Student: What surface does this 72-residue minibinder cover on its target, a DUF7793 domain-containing protein from Flavobacteriaceae?

The target is: MRRSHENKYAIYLITEELMHIIYKKDLSIDLKVAQVVVRDRMKLQNGREMPVLCDIRSVRKVNKQARDYLALEGSQWITALAFLIDPPVTDVISSIYVSTQAQSMPTQSFTDKSEALAFLKQHGQL

The starting binder is: MKSLIEQLEELKEETIKLAEKYPEKAPKIFSIFQTKLMMMRVSLEDLDPEERREFLEAAEAIADELKRRFLQ

Predicted complex (target, then binder):
């Protein structure tokens, strides 16, 4: 069963197997925004760990406080994390991160949604 | 106002400090580093091509150094 939720900053599409978060257009993410997005994500997860697909293609900036929060406190209940990003920035960093993610919470970026979903299915088993 | 490169160097220093203090948590510390780096990449579109190349080369070098030092 698929559910959806929307707040000022993001659209959430949740199934039993996956949490999709789609950030809204031209968003600059500061700490307040990050806290709201995470609060709603965790409420929808209702105590269940899940793989997360983060579509950040429309995001313009993520400031330091937001990055620190999202990467630590804001990553609770996430089994694996995939970012959807635009093509110009994926080539070098993505290949490096694939080789090391198998040892911790797997995190990788993709320009192709199907590859992101395959990654989450492989590494984010429920 | 810190440049994106200055922010990257700050991230490197923070990551090394944590990994030296808690070597047993190095895989998690590196995962956190990678996640933050991914979020910094959204700002690359604001850079000219030379600055973008500089950032990407520096980020790769930092990731290789951290893997070599802490994730053997």

Tutor: It covers a patch of helices, strands and loops. The binder's second helix lies across hydrophobic target residues, including V62, L70 and F83, beside the charged K64, R67 and D68. All the structures here are computed, and every effect on binding is a prediction drawn from them, not a measurement. Each round mutates the best binder so far, which we call the reference.

Student: Would P27→L, M38→E, L44→H and E45→Y together count as affinity maturation?

Tutor: No, predicted affinity erodes badly, and the binder has no reliable placement. All four lie in helix 2, where M38 originally rests against the target's F83, I93 and S109. Burying a charge there is plausibly costly, but the other mutations may share the blame.

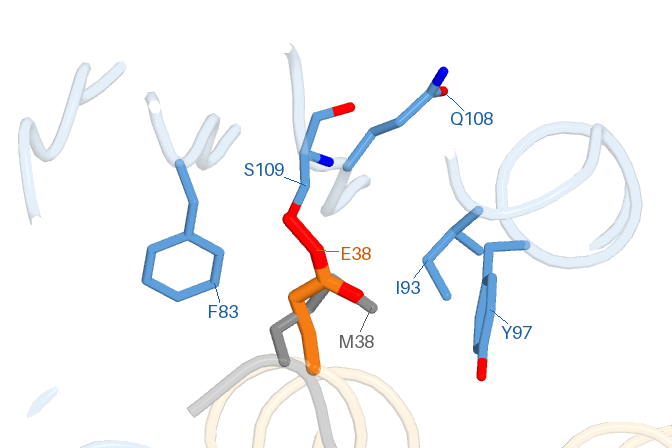
M38→E is shown with the old side chain in gray, the new one in orange, and target residues including F83, I93 and S109 in blue. Here and below, any dashes link polar atoms that lie close in one sampled model; the text counts only contacts that most of the models share.

Student: What is the net effect of P27→A alone?

Tutor: Essentially none is predicted. In helix 2, proline grazes the target's S104 and alanine grazes its Q103, so little seems to be at stake. The starting design remains the reference.

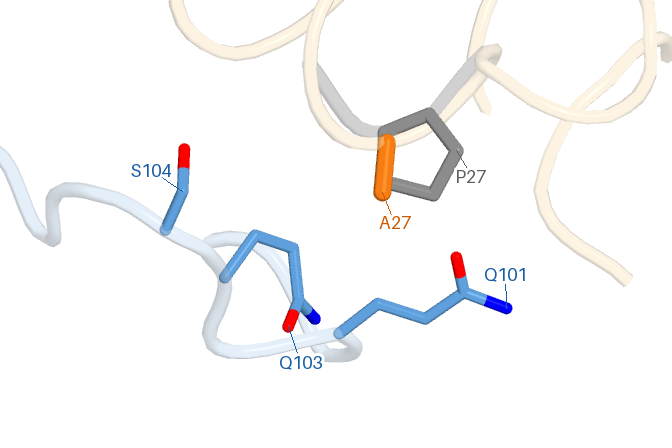
P27→A is shown with target residues Q101, Q103 and S104.

Student: Does E45→D strengthen binding?

Tutor: No, modelled binding stays about the same. This helix 2 glutamate has no stable partner. The shorter aspartate sits near the target's like-charged D86, while binder Q34 gains a hydrogen bond to target Q103. These effects may be small or may cancel.

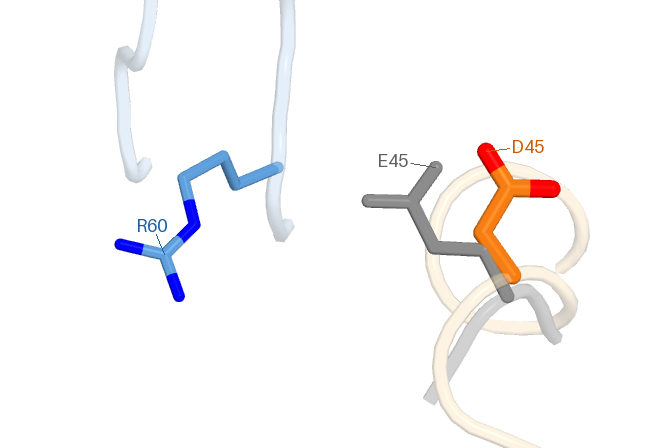
E45→D is shown with the target's R60.

Student: Is M38→T harmful or helpful?

Tutor: Neither, going by the prediction. Threonine gives up methionine's contact with target I93 but still meets F83 and forms a hydrogen bond with S109. Its hydroxyl may make up for the lost bulk, but the reference keeps methionine.

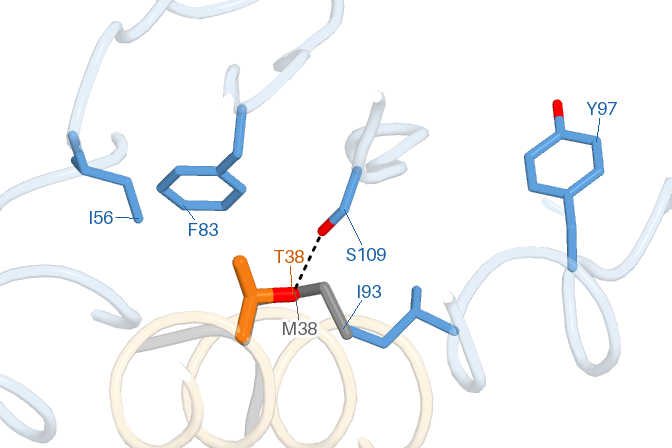
M38→T is shown with target residues including F83, I93 and S109.

Student: Would E10→M, E14→D, R41→I and A63→F mature affinity?

Tutor: No, computed affinity falls steeply. In helix 1, position 10 loses a faint contact with target K64, and position 14 loses its salt bridge to that lysine, perhaps because aspartate is too short. I41 still meets target I93 but cannot make arginine's hydrogen bond to S109. In helix 3, F63 packs more fully on target I96 than alanine does, apparently without offsetting the losses.

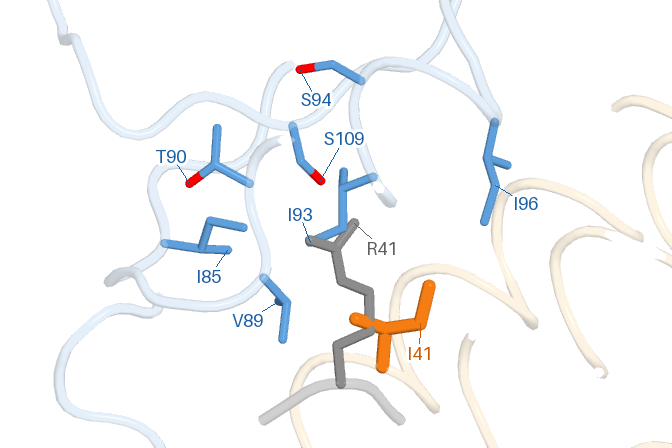
R41→I is shown with target residues including I93, I96 and S109.

Student: What is the net effect of E10→Q, I32→R, F33→R and L44→K?

Tutor: A large predicted loss, with no dependable bound structure. In the reference, I32 leans on target L72, E10 only brushes K64, and F33 and L44 lack stable target contacts. Replacing three hydrophobic helix 2 residues with positive charges could disturb the interface or the binder's own fold.

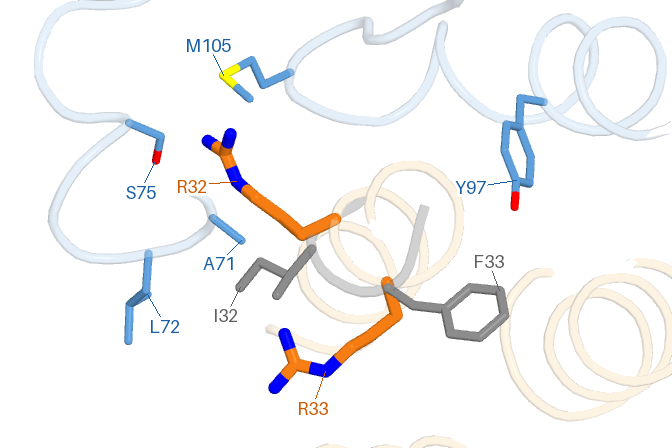
I32→R and F33→R are laid onto the earlier design's pose, with target residues including A71, L72 and Y97.

Student: Do M40→D, R41→I, D46→E and E60→I strengthen binding?

Tutor: No, binding is expected to weaken. D40 adds a salt bridge to the existing contact with target R67, and E46 turns a faint contact with target R60 into another. However, I41 lacks the hydrogen bond to target S109, and position 60 trades target V92 for I96. The binder's Q7, E14 and S31 also lose polar links, so new salt bridges need weighing against what disappears elsewhere.

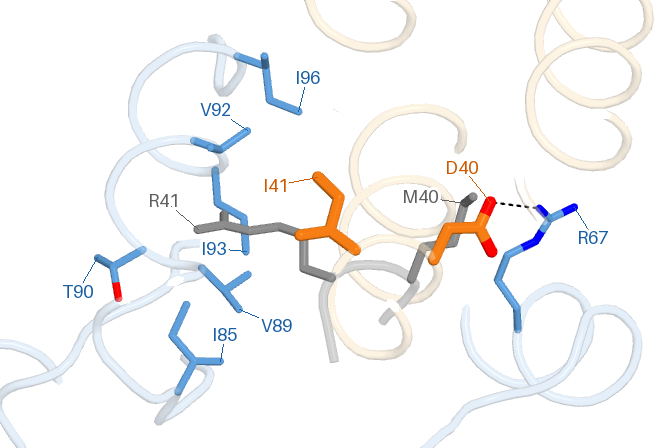
R41→I and M40→D are shown with target residues including R67 and I93.

Student: Are E14→D, K28→I, L37→K and D46→N harmful or helpful?

Tutor: Very harmful, the prediction suggests, and no convincing complex emerges. K28 and D46 only skim the target in the reference, whereas E14 pairs with its K64 and L37 rests on its I93. Shortening that acid and putting a charge against isoleucine are both plausible causes.

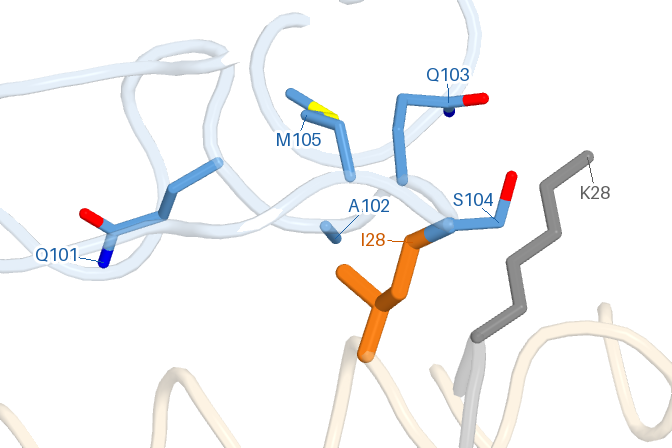
K28→I is shown with target residues Q101 through M105.

Student: Would Q34→M be an affinity-maturing mutation?

Tutor: Yes, predicted affinity improves, and this becomes the reference. The helix 2 glutamine hardly reaches target I96 and Y97, while methionine packs against Q103. The binder also shifts, so its F30 meets target V98 and Q103 and its S31 hydrogen-bonds to the S104 backbone. A flexible, nonpolar side chain may help the helix settle against this loop.

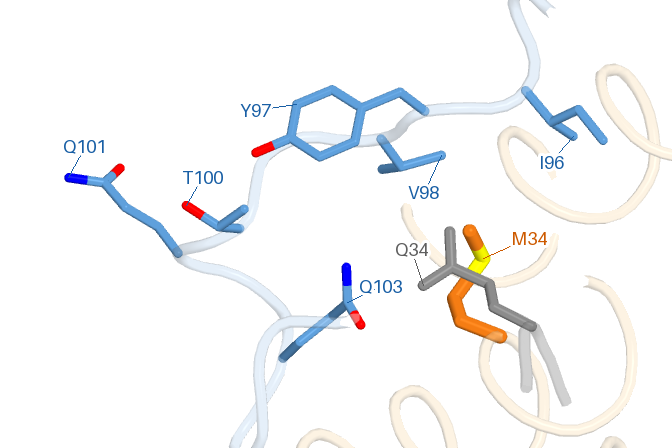
Q34→M is shown with target residues including I96, Y97 and Q103.

Student: What is the net effect of adding R41→F?

Tutor: A net gain in modelled binding, so F41 joins M34 in the reference. Arginine here touches target I96 and hydrogen-bonds to S109, whereas phenylalanine lies against I93. An aromatic ring may suit these nonpolar neighbours better than a charge. Isoleucine at 41 appears only alongside other mutations, so those losses do not show that the position needs arginine.

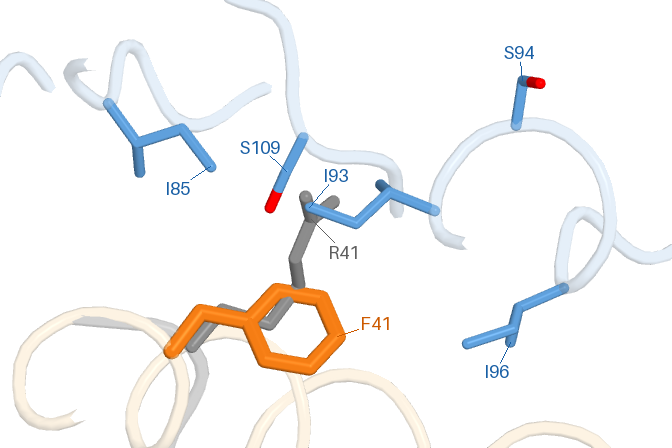
R41→F is shown with target residues including I93, I96 and S109.

Student: Does I32→T strengthen binding?

Tutor: No, computed binding hardly moves, and I32 stays. Threonine preserves the contact with target L72 and adds A71, while packing elsewhere is both gained and lost. A smaller, more polar residue seems acceptable here.

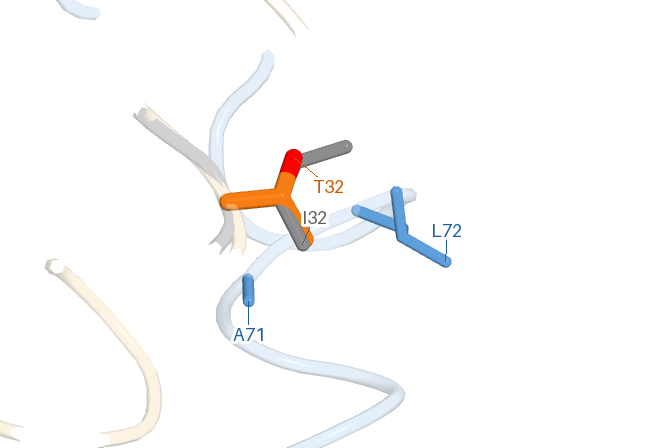
I32→T is shown with the target's A71 and L72.

Student: Are Q7→N, F30→Y, V42→L and E60→S harmful or helpful?

Tutor: They are predicted to be very harmful. The shorter N7 loses the hydrogen bond to target R67, and Y30 keeps target Q103 but loses V98. L42 retains target I56 and V59 without valine's contacts to R60 and K61, while S60 keeps I96 but loses the hydrogen bond to S95. With losses across all three helices, no single mutation can be blamed.

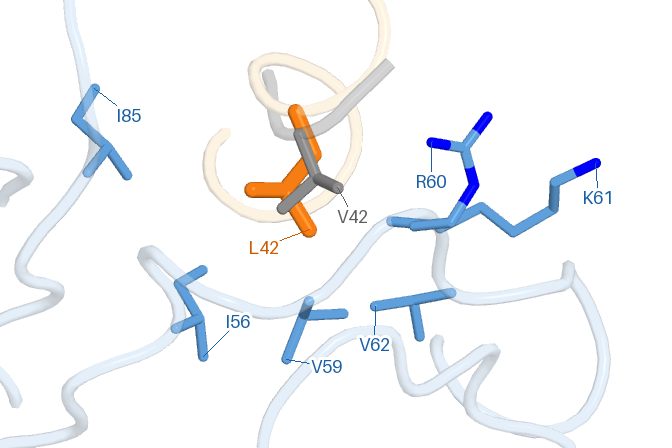
V42→L is shown with target residues including I56, V59, R60 and K61.

Student: Would K28→R, M38→F, M39→L and S43→E mature affinity?

Tutor: Yes, modelled affinity rises, and all four helix 2 mutations enter the reference. F38 keeps methionine's contacts with target F83 and S109 and extends to T107 and Q108. L39 meets the same target residues as M39: V62, R67, L70 and F83. E43 reaches target K61 where serine has no lasting partner, and R28 remains peripheral. Broader coverage of the strands by the ring is a plausible explanation, though its contribution is not isolated.

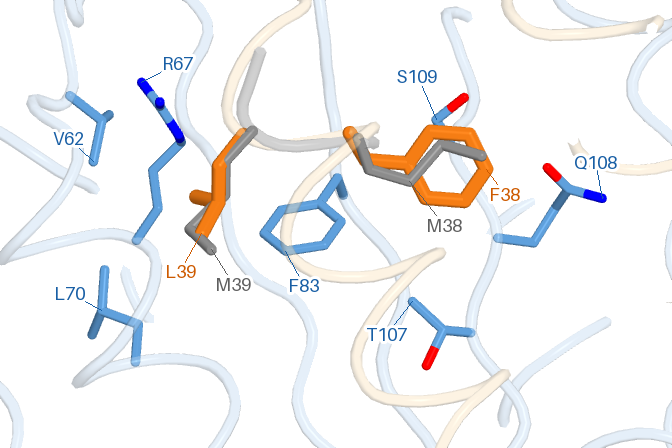
M38→F and M39→L are shown with target residues including L70, F83, T107 and S109.

Student: What is the net effect of K36→M?

Tutor: A large loss in predicted binding, leaving no trustworthy placement. This helix 2 lysine lies along target R67, D68 and A71 and forms a salt bridge with D68. Methionine offers a similarly long chain without the charge. Since nothing else is mutated, the charge pairing looks important.

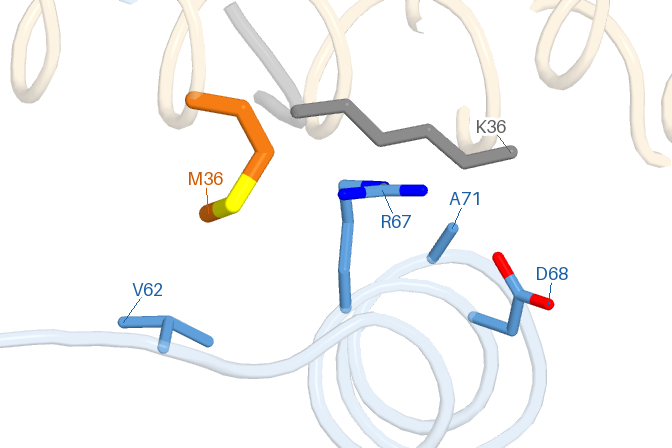
K36→M is shown with target residues V62, R67, D68 and A71.

Student: Does P27→A strengthen binding in the present reference?

Tutor: No, it is again predicted to stay about level, and proline remains. P27 now sits against target Q103 and S104, with a hydrogen bond between its backbone and that of S104. Alanine only skims the loop, so those contacts appear dispensable.

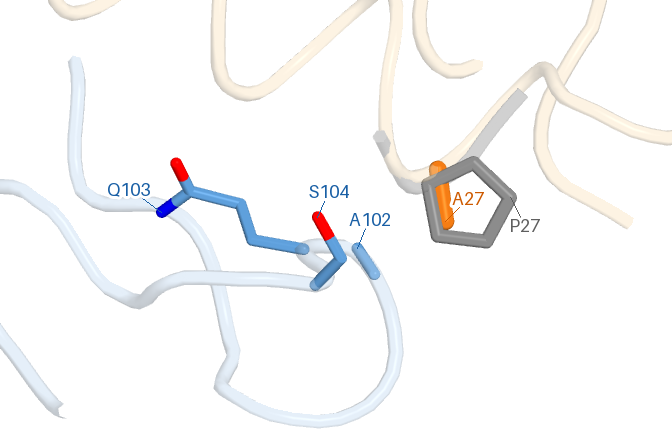
P27→A is shown with target residues A102, Q103 and S104.

Student: Are K36→Y, L39→Y, R52→E and E60→S harmful or helpful?

Tutor: Strongly harmful, as modelled. Y36 keeps lysine's packing and hydrogen-bonds to target R67, but the D68 salt bridge is gone. Y39 loses target V62, position 52 moves from target P88 to V89, and position 60 stays marginal. Binder E14 also loses its bridge to K64. This fits a need for positive charge at 36, although the other mutations may contribute.

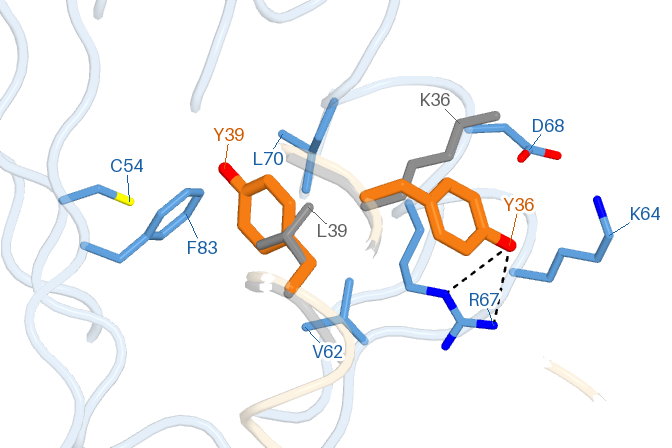
L39→Y and K36→Y are shown with target residues including V62, R67, D68 and F83.

Student: Would I32→S count as affinity maturation?

Tutor: No, expected affinity stays flat, and the reference is unchanged. Serine exchanges packing against target L72 for a hydrogen bond to the A71 backbone, which binder R28 now also reaches. As with threonine, a small polar residue seems tolerated.

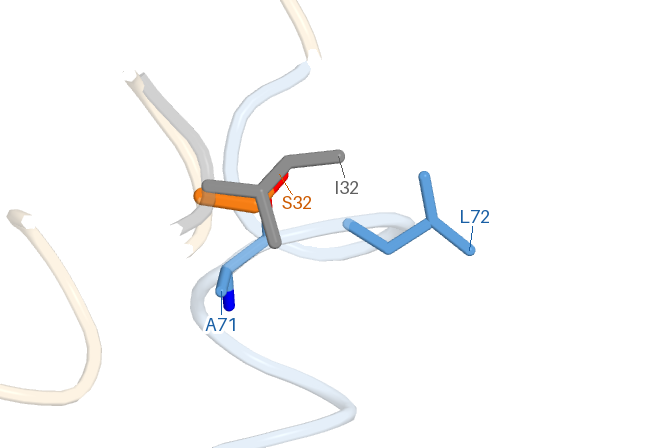
I32→S is shown with the target's A71 and L72.

Student: What is the net effect of M40→E, E43→W, R52→E and A59→S?

Tutor: A large computed loss, with the binder's position left uncertain. In the reference, M40, E43 and R52 rest against target R67, K61 and P88 respectively, and A59 brushes I96. Without reliable new contacts, the cause remains unclear.

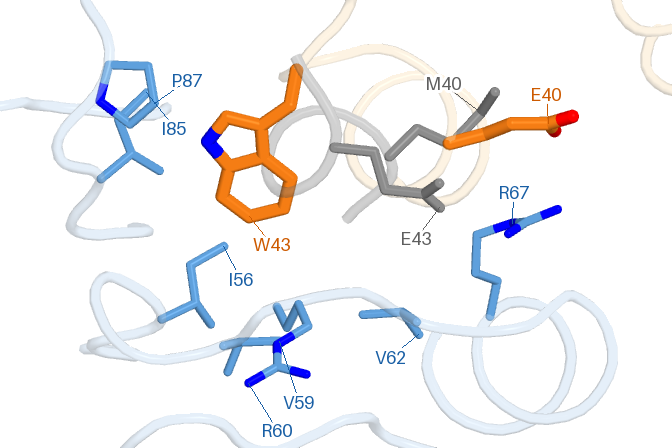
E43→W and M40→E are shown with target residues including R60, V62 and R67.

Student: Which design comes out best overall?

Tutor: The one carrying K28→R, Q34→M, M38→F, M39→L, R41→F and S43→E. It is predicted to bind far better than the start, with a confidently modelled interface.

Its sequence is: MKSLIEQLEELKEETIKLAEKYPEKAPRIFSIFMTKLFLMFVELEDLDPEERREFLEAAEAIADELKRRFLQ

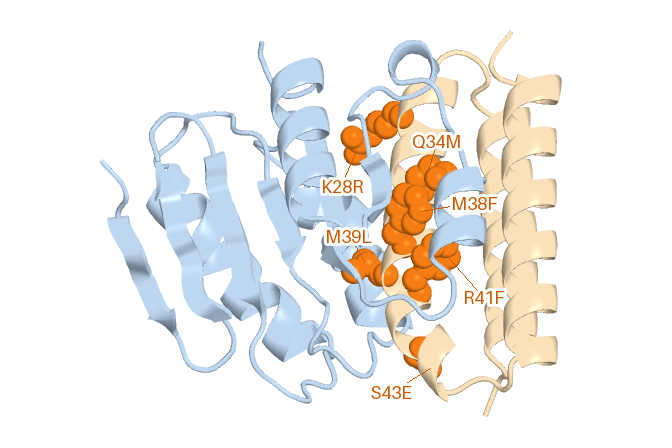
The final complex is shown with the target in pale blue, the binder in pale orange, and side chains that differ from the start as orange spheres.

Student: So what does this target want from a binder?

Tutor: The predictions favor a largely nonpolar face on helix 2. Binder F30 and M34 cover the target loop around V98, while T35, F38 and L39 gather around target F83, and the compact V42 fits against I56 and V59 through K61. Methionine at 34 and phenylalanine at 41 each improve predicted binding as single mutations, although F41 has no steady target contact in the final complex, leaving its role uncertain. F38 and L39 are supported only as part of a group.

Beside that face, the predictions favor lysine at 36 opposite target D68. Less directly, they support keeping binder Q7 and E14 long enough to reach target R67 and K64. Binder positions 27 and 32 tolerate smaller residues. The changes to avoid are removing the charge at 36 and, on the weaker evidence of combined mutations, shortening those helix 1 partners or putting charges in place of the hydrophobic residues of helix 2.